# Mutating a helical minibinder against a DUF1492 protein

The target was a DUF1492 domain-containing protein from Negativibacillus massiliensis: MDNKEKCRYLNQYRIMHIEIDQITKELQRWQDLATRISPSYSDMPHGGGSDKVQTAAVEVAELTDKLNQKLHQAIMVQENIKKLLESLDDIKLRQLMFYRYINGMRWEEIAVRMDFNYRWVLRLHRKVLNQISEQAIESHIKTVIQL

The starting design was an 82-residue minibinder: MKEEKEIKKLEKELKKLRKEFRSIRSSSGKLSPSDMNRLMKIAMKVAKIQIKLFKLFPVSEDSSEILKESQELREEIKKILR

The site lay mostly along target helices, where nonpolar residues such as Trp30, Val60, Leu67 and Leu71 sat among polar ones such as Thr24, Gln31, Thr64 and Asp65. The binder laid its second helix along this surface, while Arg74 and Lys78 on its third helix formed salt bridges with target Asp65.

Every structure and binding outcome here came from computation, with no experiment behind it. Each candidate was made from, and compared with, the best design up to that point, called the working design.

## K48H + K55E

This pair of mutations on the second helix was computed to be unfavorable and was dropped. Binder Lys48 had hydrogen-bonded to target Gln31, while Lys55 had no consistent partner. The candidate could not be placed reliably on the target, so the structure offered no way to divide the blame.

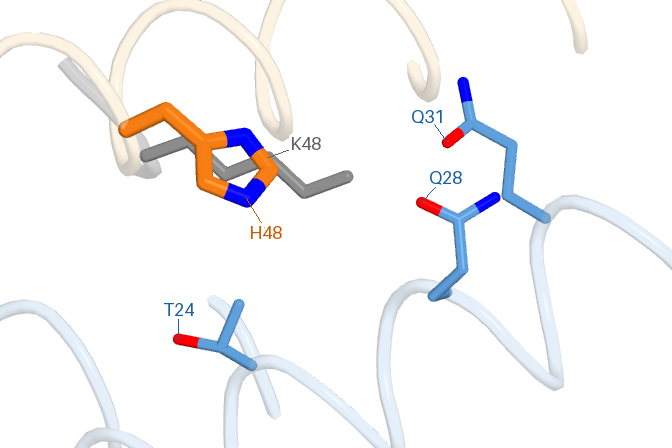
K48H near target Thr24, Gln28 and Gln31, with the old side chain in gray, the new one in orange and target residues in blue. Throughout, dashed lines are the polar contacts of just the one model drawn; only those that persist from model to model count as bonds in the text.

## K41D

Reversing the charge at binder position 41 was computed to be neutral, and the starting design stayed. Lys41, on the second helix, had made no lasting contact with the target. The candidate's placement was too uncertain to say what the aspartate did.

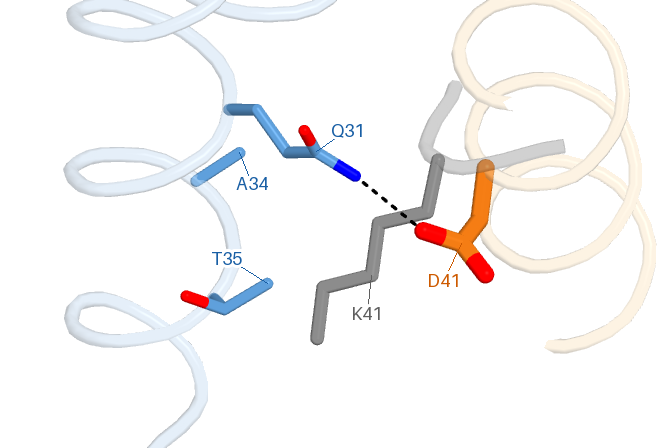
K41D beside target Gln31, Ala34 and Thr35.

## N37Q + K55H

Together, N37Q + K55H made no appreciable computed difference and were not kept. Binder Asn37 had hydrogen-bonded to Ser38 in a target loop, and Lys55 had been unengaged. Glutamine carries the same amide on a longer arm, but the modelled complex was too doubtful to show whether the bond survived.

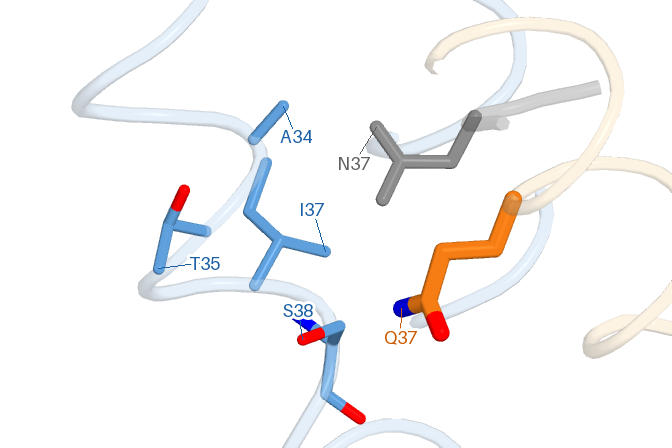
N37Q with target Ala34, Thr35, Ile37 and Ser38.

## M44F + I66L

The computed effect of M44F + I66L was neutral, leaving the working design unchanged. Binder Met44 had rested against target Trp30 and Gln31; phenylalanine kept both and also reached Val60. Position 66, on the binder's third helix, stayed out of contact. The added packing brought no evident benefit.

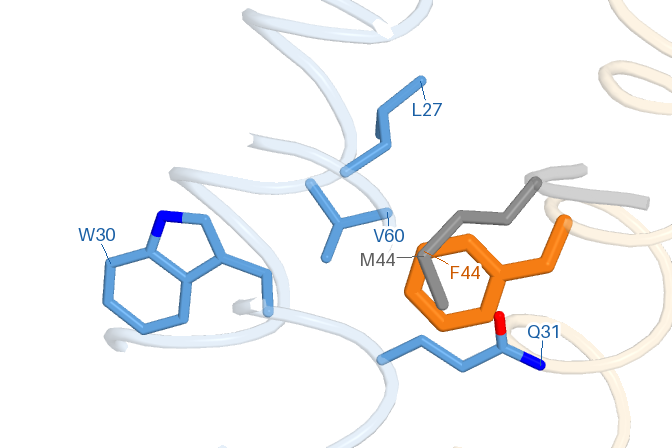
M44F among target Leu27, Trp30, Gln31 and Val60.

## K48F

K48F was computed to be strongly favorable and became the working design. The binder exchanged a hydrogen bond to target Gln31 for a ring lying against Leu27, Gln28 and Gln31, and its Phe54 gained contact with target Ala74. An exposed hydrogen bond competes with water, so covering the leucine and the glutamines' methylene groups was probably worth more.

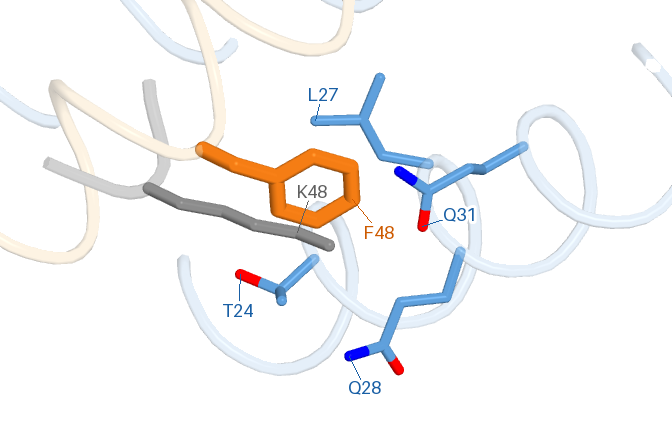
K48F facing target Thr24, Leu27, Gln28 and Gln31.

## N37S

Shortening binder Asn37 to serine was computed to be neutral and was not adopted. In the working design the asparagine now only grazed target Ala34, Ile37 and Val53, and serine grazed Val53 alone. There was apparently little to lose, and a new hydrogen bond from binder Gln50 to target Asn68 gave no net gain.

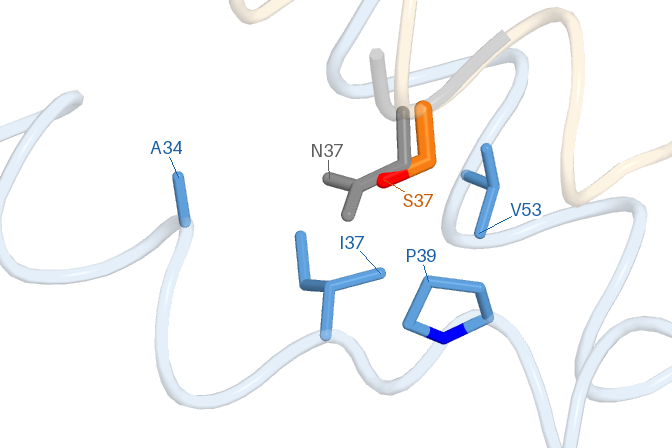
N37S near target Ala34, Ile37, Pro39 and Val53.

## F54Q

F54Q was rejected, having been computed to be strongly unfavorable. Binder Phe54, late in the second helix, had nestled among target Tyr13, His17, Ile20, Leu71 and Ala74. With glutamine, no dependable arrangement of the complex emerged. A flexible polar amide was presumably a poor substitute for a ring in this largely nonpolar patch.

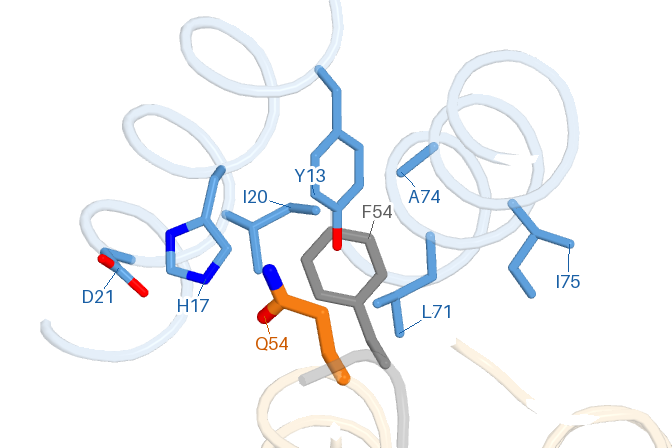
F54Q amid target Tyr13, His17, Ile20, Leu71, Ala74 and Ile75.

## K41A + F48M

The candidate carrying K41A + F48M was computed to be unfavorable and was set aside. Alanine gave up the contact that binder Lys41 now made with target Ala34. Met48 merely brushed target Thr24 and Gln28, where the ring had covered Leu27, Gln28 and Gln31. Binder Pro33 and Met36 also lost their respective contacts with target Ser50 and Gln54. Thinner packing was a likely cause, though either mutation could have contributed.

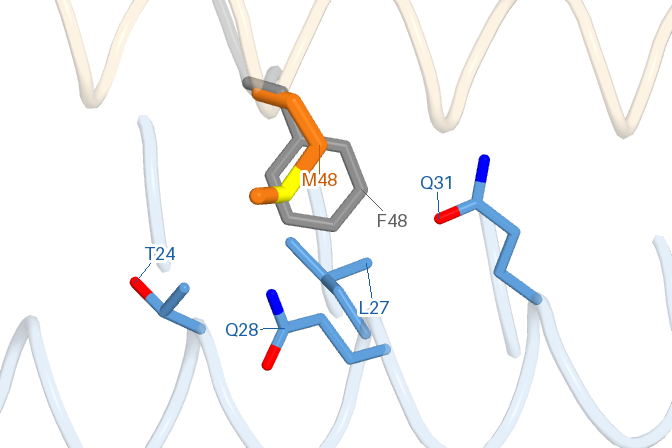
F48M opposite target Thr24, Leu27, Gln28 and Gln31.

## F54I + R82D

A large unfavorable change was computed for F54I + R82D, so neither was kept. Binder Ile54 touched target Tyr13, Leu71, Ala74 and Ile75 and made a backbone hydrogen bond to Tyr13, but it missed His17 and Ile20, which the ring had reached. The binder's terminal residue 82 had no regular contact in either form. Isoleucine's shorter reach was a plausible explanation, although the charge reversal was not tested separately.

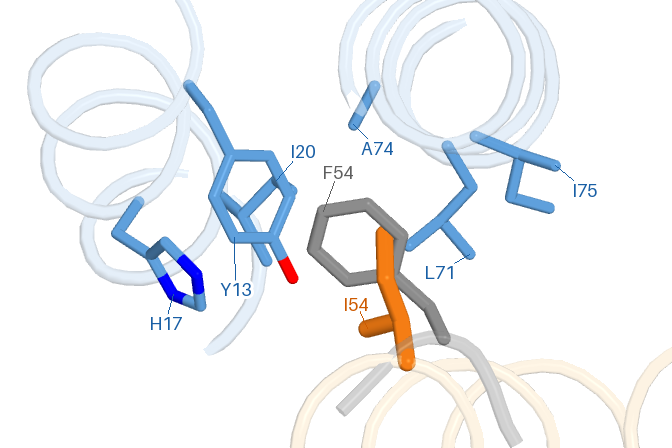
F54I with target Tyr13, His17, Ile20, Leu71, Ala74 and Ile75.

## I51Y + K78P

I51Y + K78P was computed to be unfavorable and went no further. Binder Ile51 had sat against target Thr24 and Leu67; tyrosine kept Thr24 but traded Leu67 for Ile20 and a hydrogen bond to Asp21. Pro78 removed a salt bridge to target Asp65, and proline also tends to disrupt helices. Either mutation could have been costly.

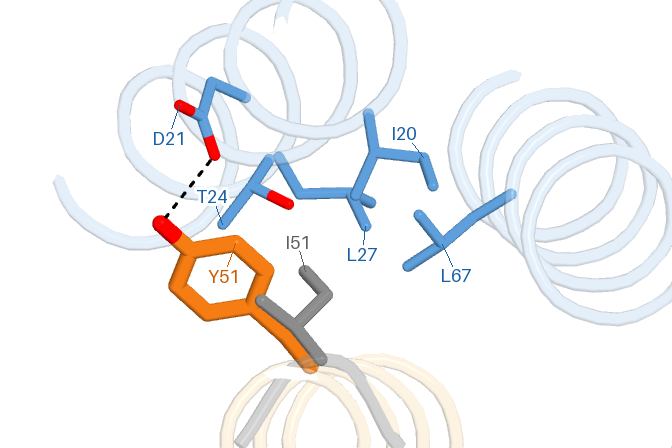
I51Y near target Ile20, Asp21, Thr24, Leu27 and Leu67.

## N37Y + V59R

Computed to be favorable, N37Y + V59R joined K48F in the working design. Where asparagine had only skimmed the surface, binder Tyr37 lay against target Ala34, Ile37 and Pro39 and hydrogen-bonded to the Ala34 backbone. In the binder's loop, Val59 had lightly touched target Glu79, and arginine found no steady partner. The contacts pointed toward the tyrosine, but no candidate isolated it.

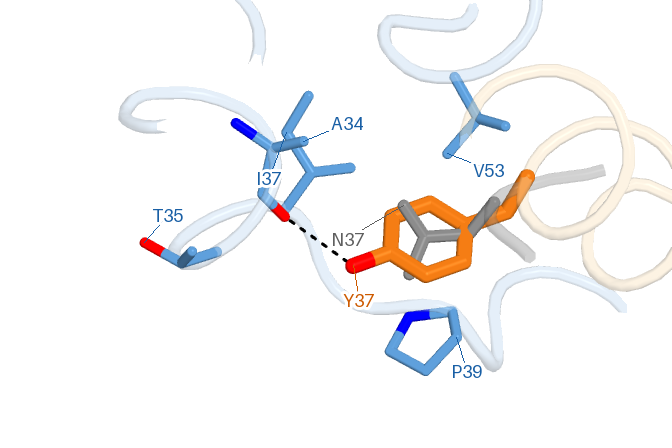
N37Y beside target Ala34, Thr35, Ile37, Pro39 and Val53.

## R74Y

Replacing binder Arg74 with tyrosine was computed to be unfavorable, and arginine stayed. The ring still touched target Thr64 and Asp65, reached Asn68 and hydrogen-bonded to the Asp65 backbone, but the salt bridge was gone. Binder Tyr37 and Met44 also lost packing against target Ala34 and Trp30, respectively. A positive charge seemed to suit this acidic spot better than extra surface.

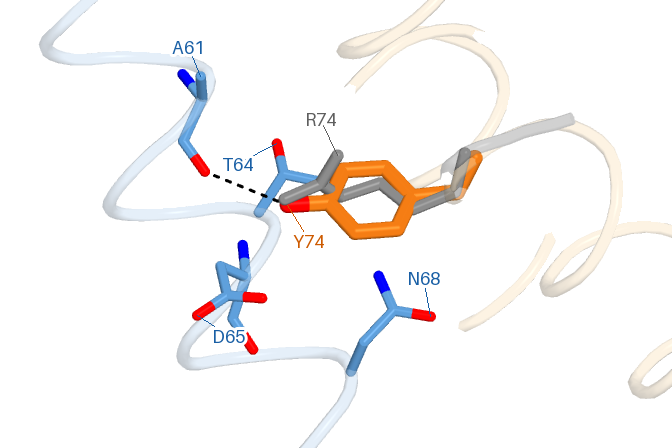
R74Y facing target Ala61, Thr64, Asp65 and Asn68.

## F57Q

F57Q came out neutral in the computation and was not carried forward. This binder loop residue exchanged packing against target Ile75 for contact with Gln78 and a hydrogen bond to Lys82, while binder Ser60 gained a hydrogen bond to target Glu79. The polar contacts may have compensated for the missing ring.

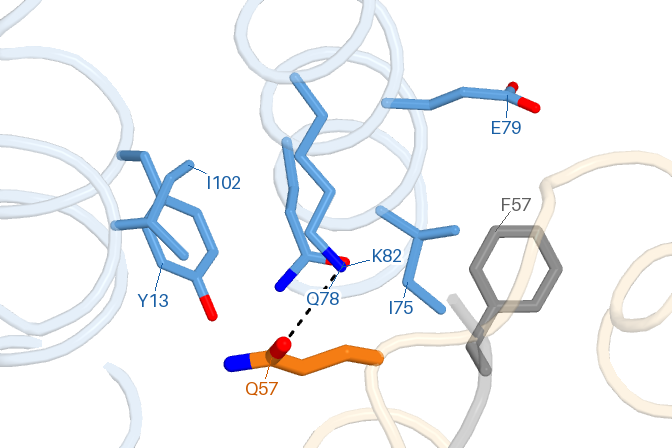
F57Q with target Ile75, Gln78, Glu79, Lys82 and Ile102.

## I51S

For I51S the computed effect was unfavorable, so isoleucine remained. Binder Ser51 hydrogen-bonded to target Thr24 but gave up the packing against Thr24 and Leu67. Like tyrosine earlier, it gained a polar contact while leaving Leu67, which suggested that nonpolar contact with that leucine mattered.

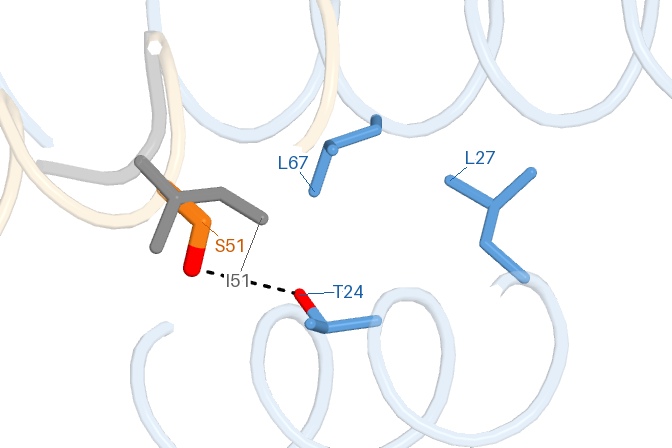
I51S next to target Thr24, Leu27 and Leu67.

## F48H + F54L

The F48H + F54L candidate was computed to be strongly unfavorable and was discarded. Binder His48 retained none of phenylalanine's packing. Leu54 touched target Tyr13, Ala74 and Ile75 and made a backbone hydrogen bond to Gln78, but lost His17, Ile20 and Leu71. Binder Tyr37 and Ile51 lost contacts too, suggesting that the pair disturbed the seating of much of the second helix.

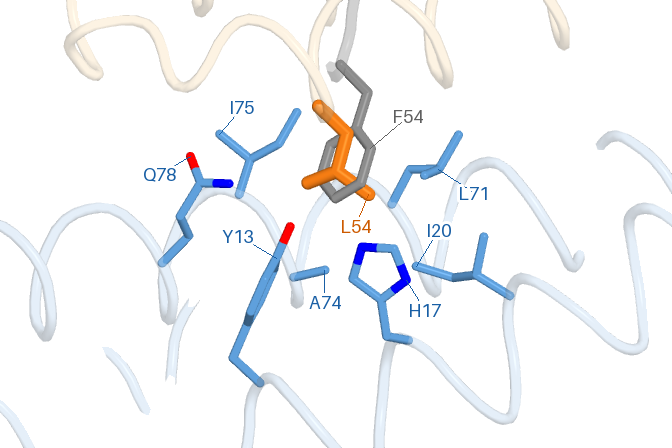
F54L among target Tyr13, His17, Ile20, Leu71, Ala74, Ile75 and Gln78.

## A43I + K78R

A favorable change was computed for A43I + K78R, and both entered the working design. Binder Ala43 had scarcely reached target Val60 and Thr64, whereas isoleucine packed against Ala61 and Thr64. Arg78 preserved the salt bridge to target Asp65 and added contact with Ala61, as did binder Leu81. In the loop, binder Phe57 met target Ile102 and Arg59 hydrogen-bonded to target Gln78. Fuller coverage around Ala61 may have helped, but the mutations could not be credited separately.

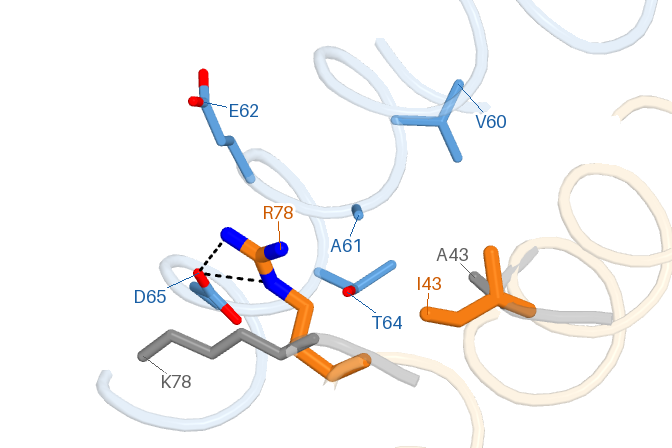
A43I and K78R around target Val60, Ala61, Glu62, Thr64 and Asp65.

## I43N + S70A

I43N + S70A was computed to be unfavorable, and the working design stood. Binder Asn43 touched and hydrogen-bonded to target Thr64 but lost Ala61, and the contacts just gained by binder Phe57, Arg59 and Leu81 disappeared. Binder position 70 had no stable partner before or after. This fitted a preference for nonpolar bulk at 43, without excluding an effect of S70A.

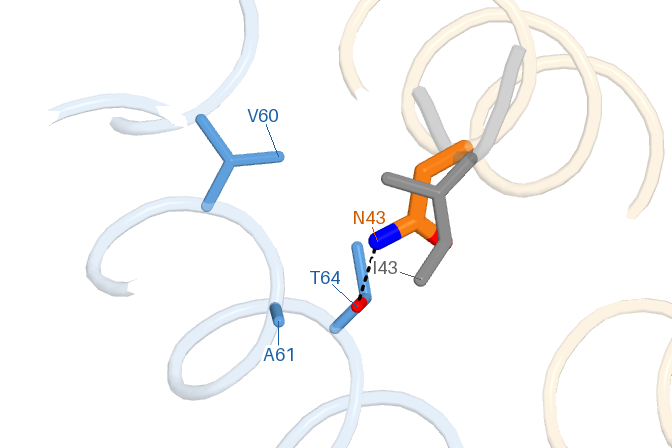
I43N beside target Val60, Ala61 and Thr64.

## A47F + F48Y

The adjacent mutations A47F + F48Y were computed to be strongly unfavorable and were not retained. Binder Ala47 had been in glancing contact with target Leu27, Thr64 and Leu67; phenylalanine pressed against Thr64, Leu67 and Asn68. Tyr48 touched target Thr24 and Gln28 but left Leu27 and Gln31, and binder Tyr37 and Met44 also lost contacts. Bulk at 47 may have shifted the helix, or the hydroxyl at 48 may have fitted poorly.

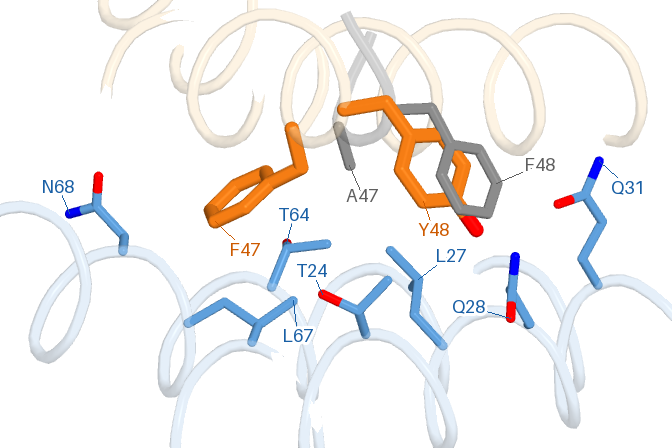
A47F and F48Y with target Thr24, Leu27, Gln28, Gln31, Thr64, Leu67 and Asn68.

## S64M

S64M was computed to be neutral and was left out. Binder Ser64, on the third helix, had lacked a consistent partner, and methionine reached target Ile75. Binder Phe57 meanwhile lost target Ile102, so gain and loss may have cancelled.

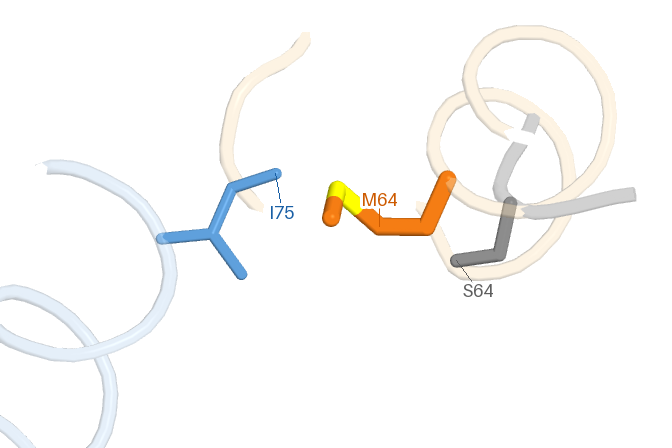
S64M near target Ile75.

## N37Y + A43I + K48F + V59R + K78R

The best design overall carried these mutations, which together were computed to be strongly favorable relative to the start. Its interface was predicted with confidence.

Its sequence was: MKEEKEIKKLEKELKKLRKEFRSIRSSSGKLSPSDMYRLMKIIMKVAFIQIKLFKLFPRSEDSSEILKESQELREEIRKILR

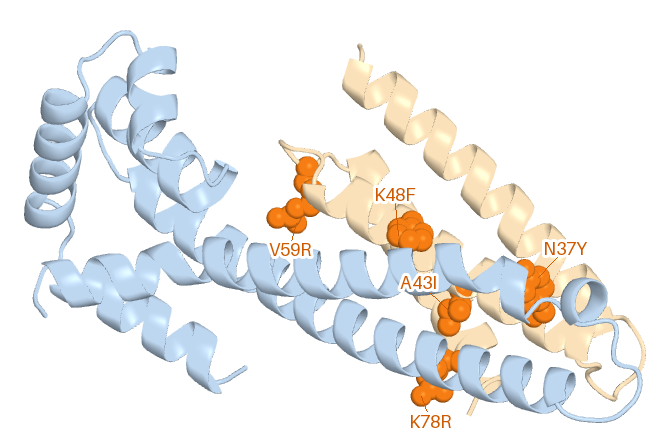
The whole final complex, with the target in pale blue, the binder in pale orange and side chains that differ from the start as orange spheres.

## What the predictions favored

The predictions favored a largely nonpolar face on the binder's second helix, built around Phe48 against target Leu27, Gln28 and Gln31, and Phe54 among target Tyr13, His17, Ile20, Leu71, Ala74 and Ile75. Between them, binder Ile51 covered target Thr24 and Leu67. Single mutations supported each of these choices. Binder Met40, never varied, and Met44 continued that face around target Val60. Tyr37 near target Pro39 and Ile43 over target Ala61 extended it, though each arrived with another mutation.

Alongside this face, the predictions favored positive charge opposite target Asp65, supplied by binder Arg74 and Arg78. The final model also paired binder Lys55 with target Asp21 and binder Arg59 with target Glu79, but the worth of those salt bridges was not isolated.

The predictions argued against polar replacements for binder Ile51 or Phe54 and against removing the charge at 74. On the less direct evidence of paired mutations, they also disfavored aliphatic residues at 54, substitutes for Phe48, a large ring at 47, asparagine at 43 and proline at 78. A new hydrogen bond seldom made up for lost packing along the second helix or a lost salt bridge to target Asp65.